# Designing a minibinder for a BlaI/MecI/CopY family regulator

The target was a BlaI/MecI/CopY family transcriptional regulator from Xanthomonadales.

Target sequence: MLRFRDWSLGELEVAVCNSLWDAGETDVRGMHERIGVPRGIASNTIQSALERLYRKGMLHRRKVSHAFYYAPAMTRAAFAAGVLDGVASALGGGAQPLLAAFVEHAEQIDPAALDQLEALVRSARARSDHKE

Starting binder: SSFEEFIQKLQKKLKPLLYKELKEQEEEEEGEVDEEEEEELKNFVNMAVNILTSMFTSAFQGDSPDAPENKDIFQKFLPKLNQ

Structure prediction before any mutation:
Amino acid sequence: MLRFRDWSLGELEVAVCNSLWDAGETDVRGMHERIGVPRGIASNTIQSALERLYRKGMLHRRKVSHAFYYAPAMTRAAFAAGVLDGVASALGGGAQPLLAAFVEHAEQIDPAALDQLEALVRSARARSDHKE
Amino acid sequence: SSFEEFIQKLQKKLKPLLYKELKEQEEEEEGEVDEEEEEELKNFVNMAVNILTSMFTSAFQGDSPDAPENKDIFQKFLPKLNQ
């Protein structure tokens, strides 16, 4: 069963994660300077996003003096793999339209990857024809 | 650029497809999807499609620090869609 709610991040939460992956760990003040101020978002809203991500297991934190510093609990690649694994589990044999979209627009990707995509589309179409 | 236009077209096609499939599964298993669940589903779909196209871009352009790892993840992801 896909548990997309565990991996579902709002737009601000995604921006926070990207900032931590790109620019490193920081506290609420630093994150507010990085993305809050440019976007007109209040410091307490940034704090809530960091705490929510921490409770979801997306971030670690450590106490430095009187502030928590947040860092990603996983690499960007590990997070991406988890999300994509959830997609694959949910779609199973119903993924043919998704694969077809990749192949249809993928004329310029690496030839080996194109061959893999074409093979997967053929396999997905065969399974879709036998769905249920 | 033409590559950026390709990525935008791919995203526009993938999001409705993934959204439709996941919403249909949720409604079959849980019944009608409410407003909060629909928002969570939309967020997940946006995030998943952005990850897919970002990994595609990274692997295609070749010089990203993450390109080899992202290409490997993407290539491992594709076969799972047949299971």

All structures and outcomes here were predicted by computation, and none was measured in an experiment.

## Around the target's C-terminal helices

The first variant, glutamine in place of Pro79 in the binder's third helix, was computed to be favorable and became the baseline. Proline had rested against target Leu120, whereas glutamine only grazed target Arg127, and neighboring binder Lys80 gained a hydrogen bond to target Ser89. Since proline lacks a backbone amide hydrogen, the benefit may have come from a more regular helix.

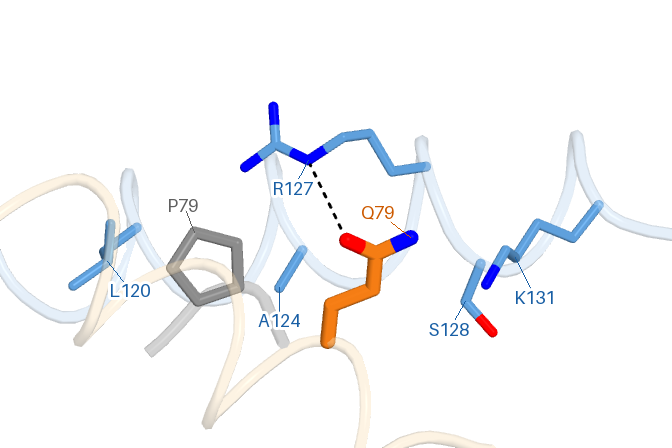
Glutamine (orange) in place of Pro79 (gray), with target residues including Leu120, Ala124 and Arg127 in blue. In every panel, a dashed line is a polar contact in that particular model; a bond that most other predictions lack is treated as absent in the text.

Aspartate in place of Glu5, isoleucine in place of Phe6 and asparagine in place of Glu21, all in the first helix, left predicted affinity about the same and were dropped. Position 5 had no steady partner either way. Ile6 kept target Ile109 but lost His105, and Asn21 kept target Leu91 but lost Gly94. New contacts from binder Phe3 and Leu10 may have compensated.

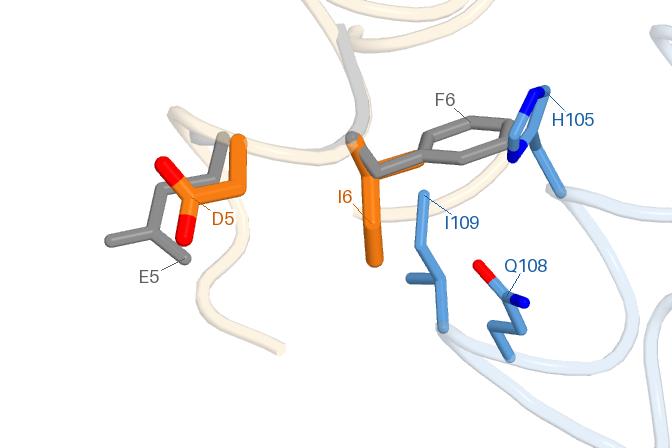
Isoleucine in place of Phe6 and aspartate in place of Glu5 near target His105, Gln108 and Ile109, with the old binder overlaid on the new pose.

Glutamate in place of Phe6 was favored by the calculation and carried forward. The ring had lain against target His105 and Ile109, while glutamate leaned on target Gln108. Binder Phe3, Leu10 and Phe56 gained contacts with target Ile109, His105 and Ala106, respectively, although binder Gln25 lost a hydrogen bond. A flexible polar residue perhaps suited this edge better than either hydrophobic one.

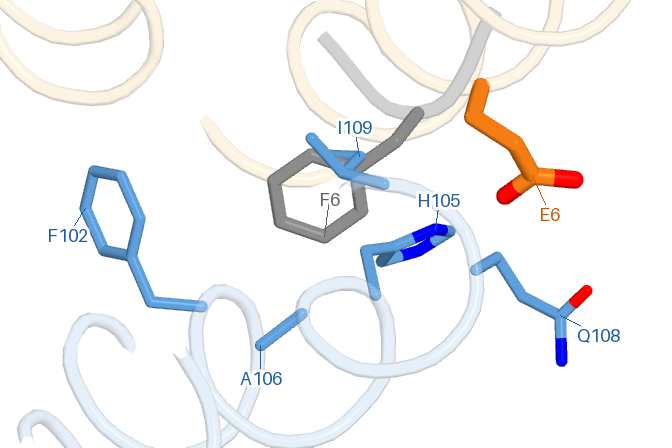
Glutamate in place of Phe6, with target residues including His105, Gln108 and Ile109.

## The target's N-terminal segment and central helical face

Aspartate in place of Glu40, in the second helix, was computed to be neutral and was not kept. Glutamate had formed a salt bridge with target Arg5 and a backbone hydrogen bond with target Ser8. The shorter acid held neither, suggesting that these links contributed little.

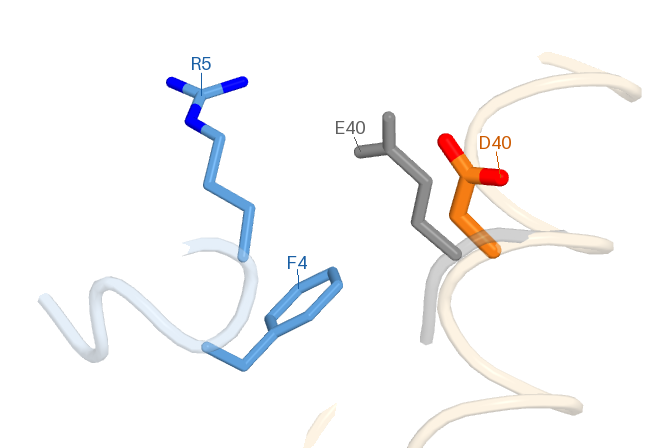
Aspartate in place of Glu40 beside target Phe4 and Arg5.

The next variant changed each helix, with leucine in place of Gln25, phenylalanine in place of Ala59 and alanine in place of Gln75. It was expected to enhance affinity and became the baseline. Leu25 stayed against target Ala90. Positions 59 and 75, previously without steady partners, joined the interface: Phe59 met target Gln116, Leu117 and Leu120, and Ala75 also reached Leu120. Covering those leucines plausibly outweighed contacts lost elsewhere, but no mutation was tested alone.

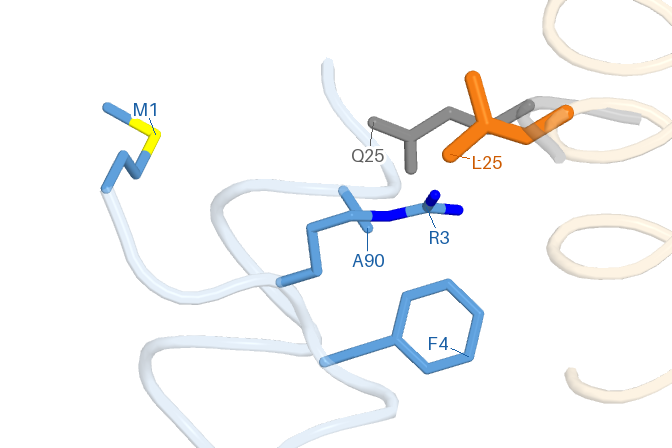
Leucine in place of Gln25, with target Met1, Arg3, Phe4 and Ala90.

Alanine in place of Leu10, in the first helix, was disfavored by the calculation, so leucine stayed. It had spanned target Ala101, Phe102 and His105, of which alanine reached only the histidine. A methyl group probably left this largely nonpolar patch underfilled.

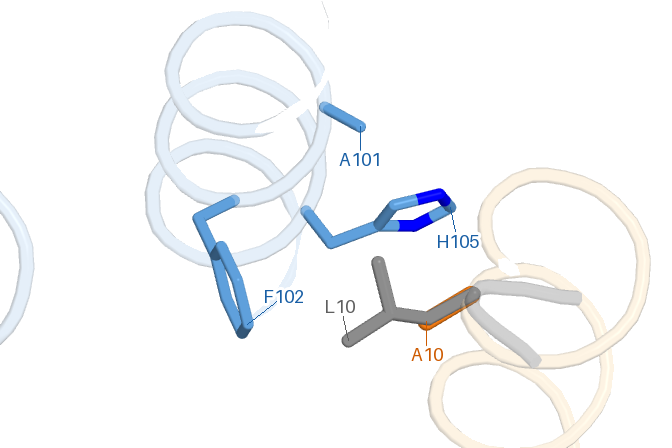
Alanine in place of Leu10 facing target Ala101, Phe102 and His105.

With glutamate in place of Ser54, in the second helix, predicted affinity hardly moved and the baseline stood. Neither side chain engaged the target steadily, and a new salt bridge between binder Glu29 and target Arg3 brought no evident benefit.

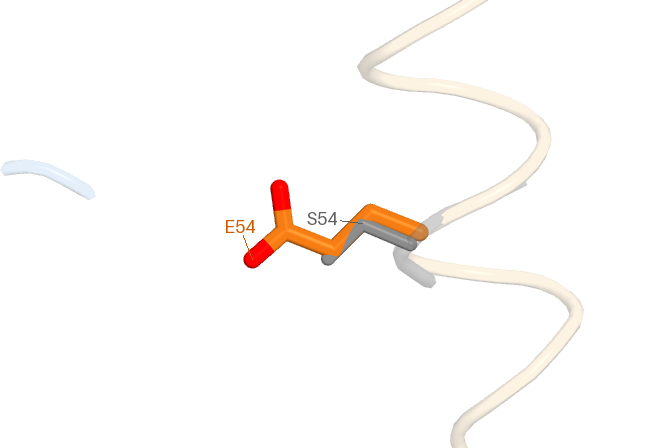
Glutamate in place of Ser54, with no target residue near enough to show.

Phenylalanine in place of Leu14, lysine in place of Leu17 and lysine in place of Glu40 were together expected to reduce affinity sharply, and were discarded. In the first helix, Phe14 retained target Leu98 and Phe102 and added Ala101, while Lys17 gave up target Pro97 and only brushed Leu98. Lys40 lost the salt bridge to target Arg5 but made a backbone hydrogen bond with target Ser8. Crowding by the ring, charge beside a nonpolar patch or repulsion from the arginine could each have contributed.

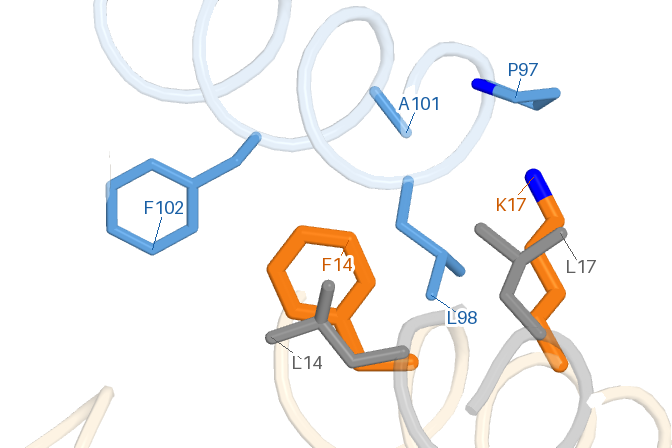
Phenylalanine in place of Leu14 and lysine in place of Leu17, with target Pro97, Leu98, Ala101 and Phe102.

The calculation was indifferent to glutamine in place of Met47, in the second helix, and methionine remained. Nonpolar contacts with target Val14, Phe79 and Val83 gave way to hydrogen bonds with the backbone of target Trp7 and Leu9, apparently an even trade.

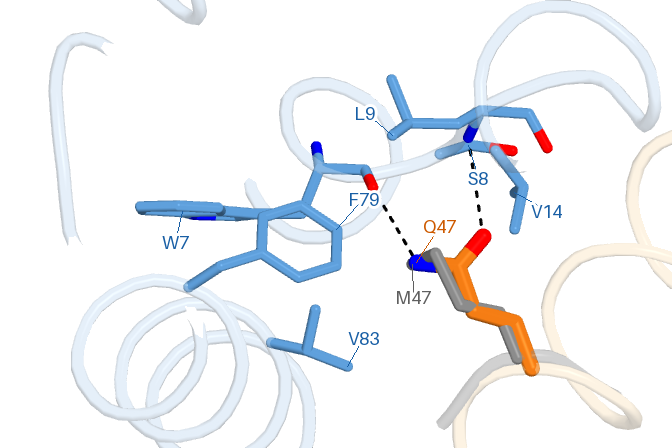
Glutamine in place of Met47 among target residues including Trp7, Leu9, Val14, Phe79 and Val83.

## Polar margins and their neighbors

Combining lysine in place of Glu30, alanine in place of Lys71 and serine in place of Lys80 was computed to be neutral, and none was retained. The first-helix change removed a salt bridge to target Arg3. In the third helix, position 71 lost a glancing contact with target Gln116, and position 80 lost its salt bridge to target Asp85 and hydrogen bond to Ser89. Such interactions may have been worth little because water competes for them.

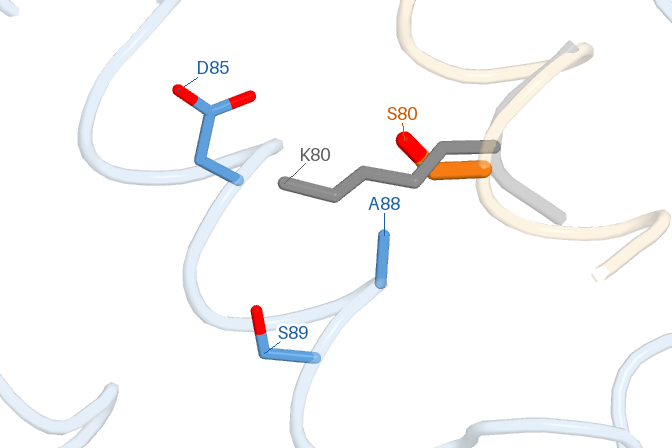
Serine in place of Lys80 opposite target Asp85, Ala88 and Ser89.

Arginine in place of Lys80 was neither favored nor disfavored, so lysine stayed. Arginine preserved the contacts with target Asp85, Ala88 and Ser89 and added a hydrogen bond to the Asp85 backbone. Alongside the serine variant, this suggested a tolerant position.

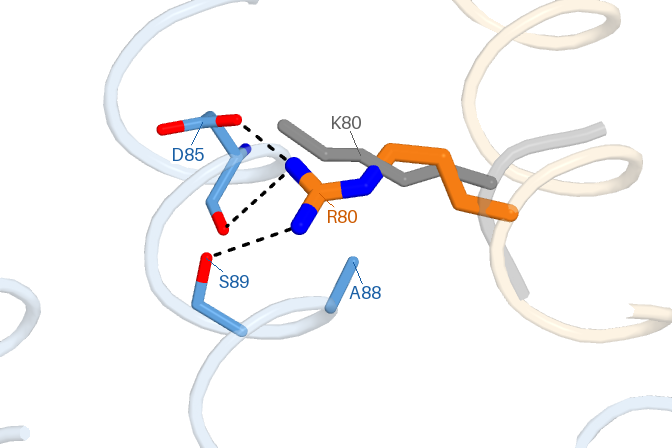
Arginine in place of Lys80, with target Asp85, Ala88 and Ser89.

Isoleucine in place of Leu17 made no appreciable difference to modelled affinity and was set aside. It kept target Pro97 and also reached Leu98, so either aliphatic shape seemed adequate for this patch.

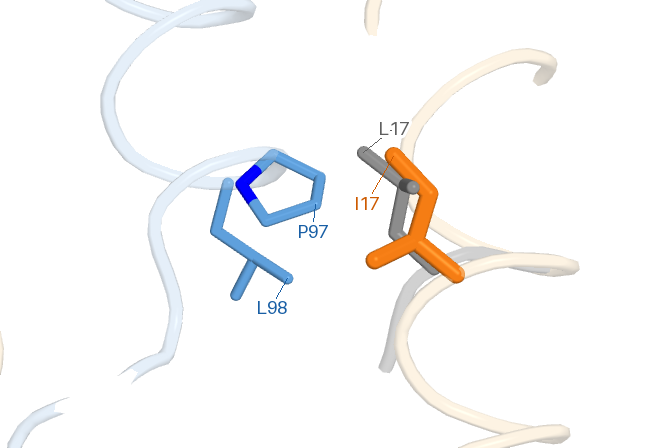
Isoleucine in place of Leu17 next to target Pro97 and Leu98.

Aspartate in place of Glu30 came out level with the baseline in the calculation and was not adopted. The salt bridge to target Arg3 dwindled to a faint contact, again implying that this pairing was dispensable.

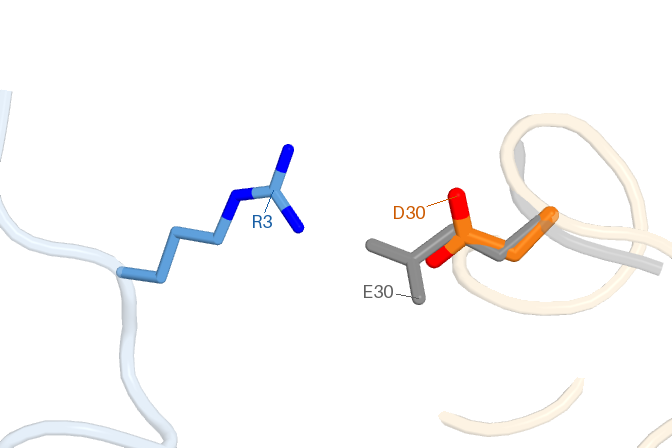
Aspartate in place of Glu30 near target Arg3.

## Along the binder's second and third helices

Aspartate in place of Leu52 was computed to be strongly unfavorable and was rejected. This second-helix leucine had nestled against target Leu84 and Phe102. The variant could not be placed reliably on the target, so its contacts were unknown. The likely cost was burying a carboxylate among hydrophobic side chains that could not replace its bonds to water.

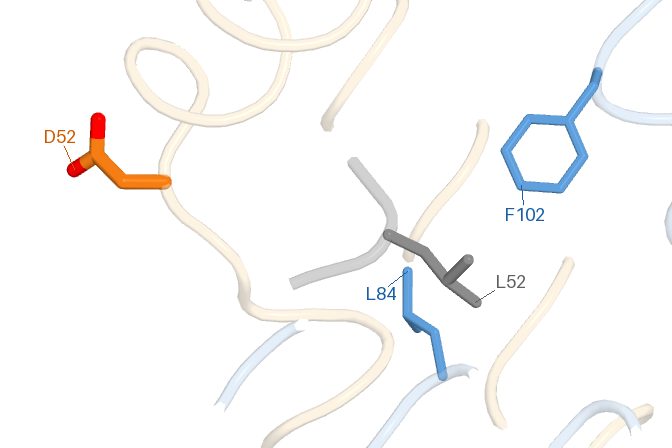
Aspartate in place of Leu52 by target Leu84 and Phe102, with the variant superimposed on the earlier design's pose.

Earlier in that helix, aspartate in place of Glu37 was expected to leave affinity essentially unchanged, and glutamate stayed. Both made a backbone hydrogen bond with target Arg5, so side-chain length seemed unimportant.

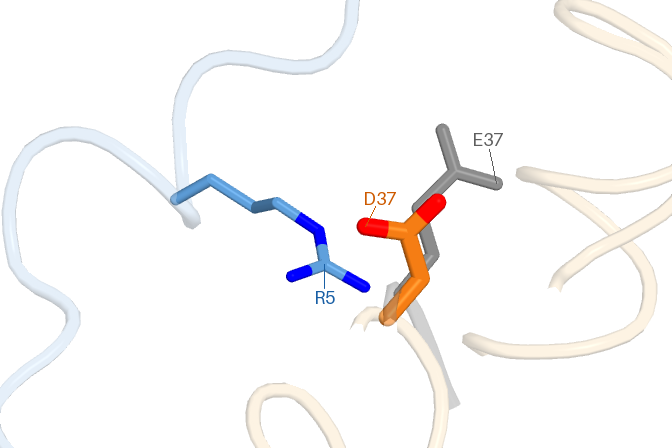
Aspartate in place of Glu37 beside target Arg5.

Leucine in place of Asn82, at the end of the third helix, was computed to be neutral and was not kept. Asparagine had skimmed target Gln96, Leu99, Val121, Ala124 and Arg125, whereas leucine settled against Leu99 and Val121. The contacts did not explain why firmer packing brought no gain.

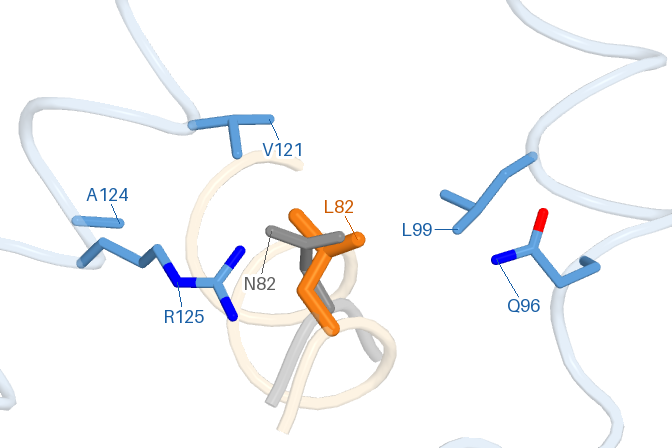
Leucine in place of Asn82, with target Gln96, Leu99, Val121, Ala124 and Arg125.

Methionine in place of Phe74, also in the third helix, had little predicted effect, and the baseline held. The ring had touched target Phe102 and Leu117, while methionine kept only Phe102. A flexible hydrophobic chain apparently sufficed.

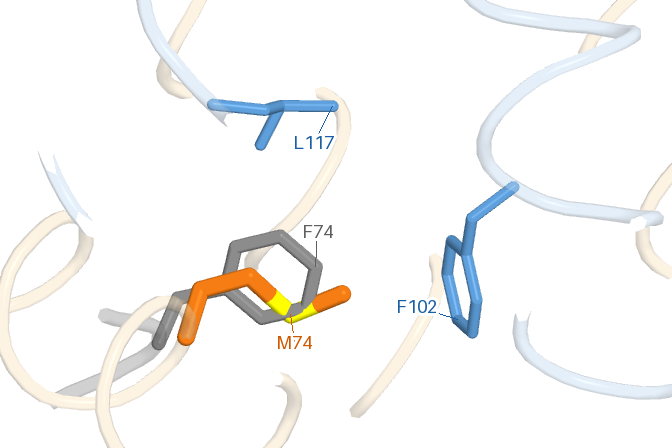
Methionine in place of Phe74 near target Phe102 and Leu117.

## What the target wants from a binder

The best design overall carried glutamate in place of Phe6, leucine in place of Gln25, phenylalanine in place of Ala59, alanine in place of Gln75 and glutamine in place of Pro79. It was computed to be far more favorable than the start, with a confidently predicted interface.

Final binder: SSFEEEIQKLQKKLKPLLYKELKELEEEEEGEVDEEEEEELKNFVNMAVNILTSMFTSFFQGDSPDAPENKDIFAKFLQKLNQ

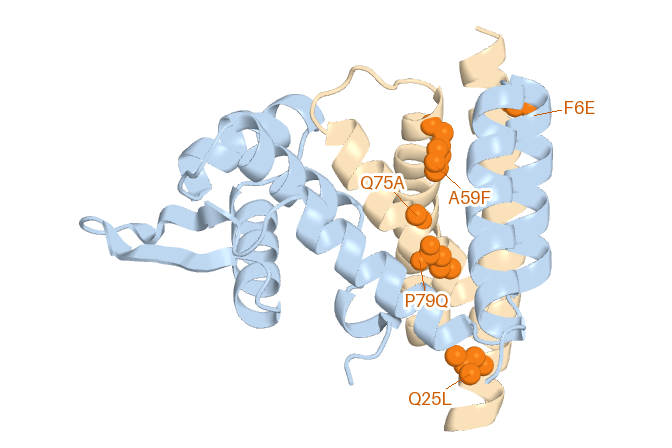
The final complex, with the target pale blue, the binder pale orange and side chains that differ from the start as orange spheres.

The predictions favored a broad hydrophobic face over target Leu84, Leu98 and Phe102. The clearest cases were binder Leu52, where an acid was strongly disfavored, and Leu10, where alanine seemed too small. Binder Leu14, Phe44, Ile51, Phe56, Phe77 and Leu81 extended that face, though none was tested individually. Positions 17 and 74 accepted other nonpolar side chains.

Around this core, the calculation preferred glutamate at binder position 6, near target His105 and Gln108, and glutamine over proline at 79. It favored Leu25, Phe59 and Ala75 as a group, with the latter two covering target Leu120. Adjusting peripheral salt bridges generally made little difference. By these predictions, the changes to avoid were charging the core, shrinking Leu10, and combining a larger residue at 14 with lysines at 17 and 40.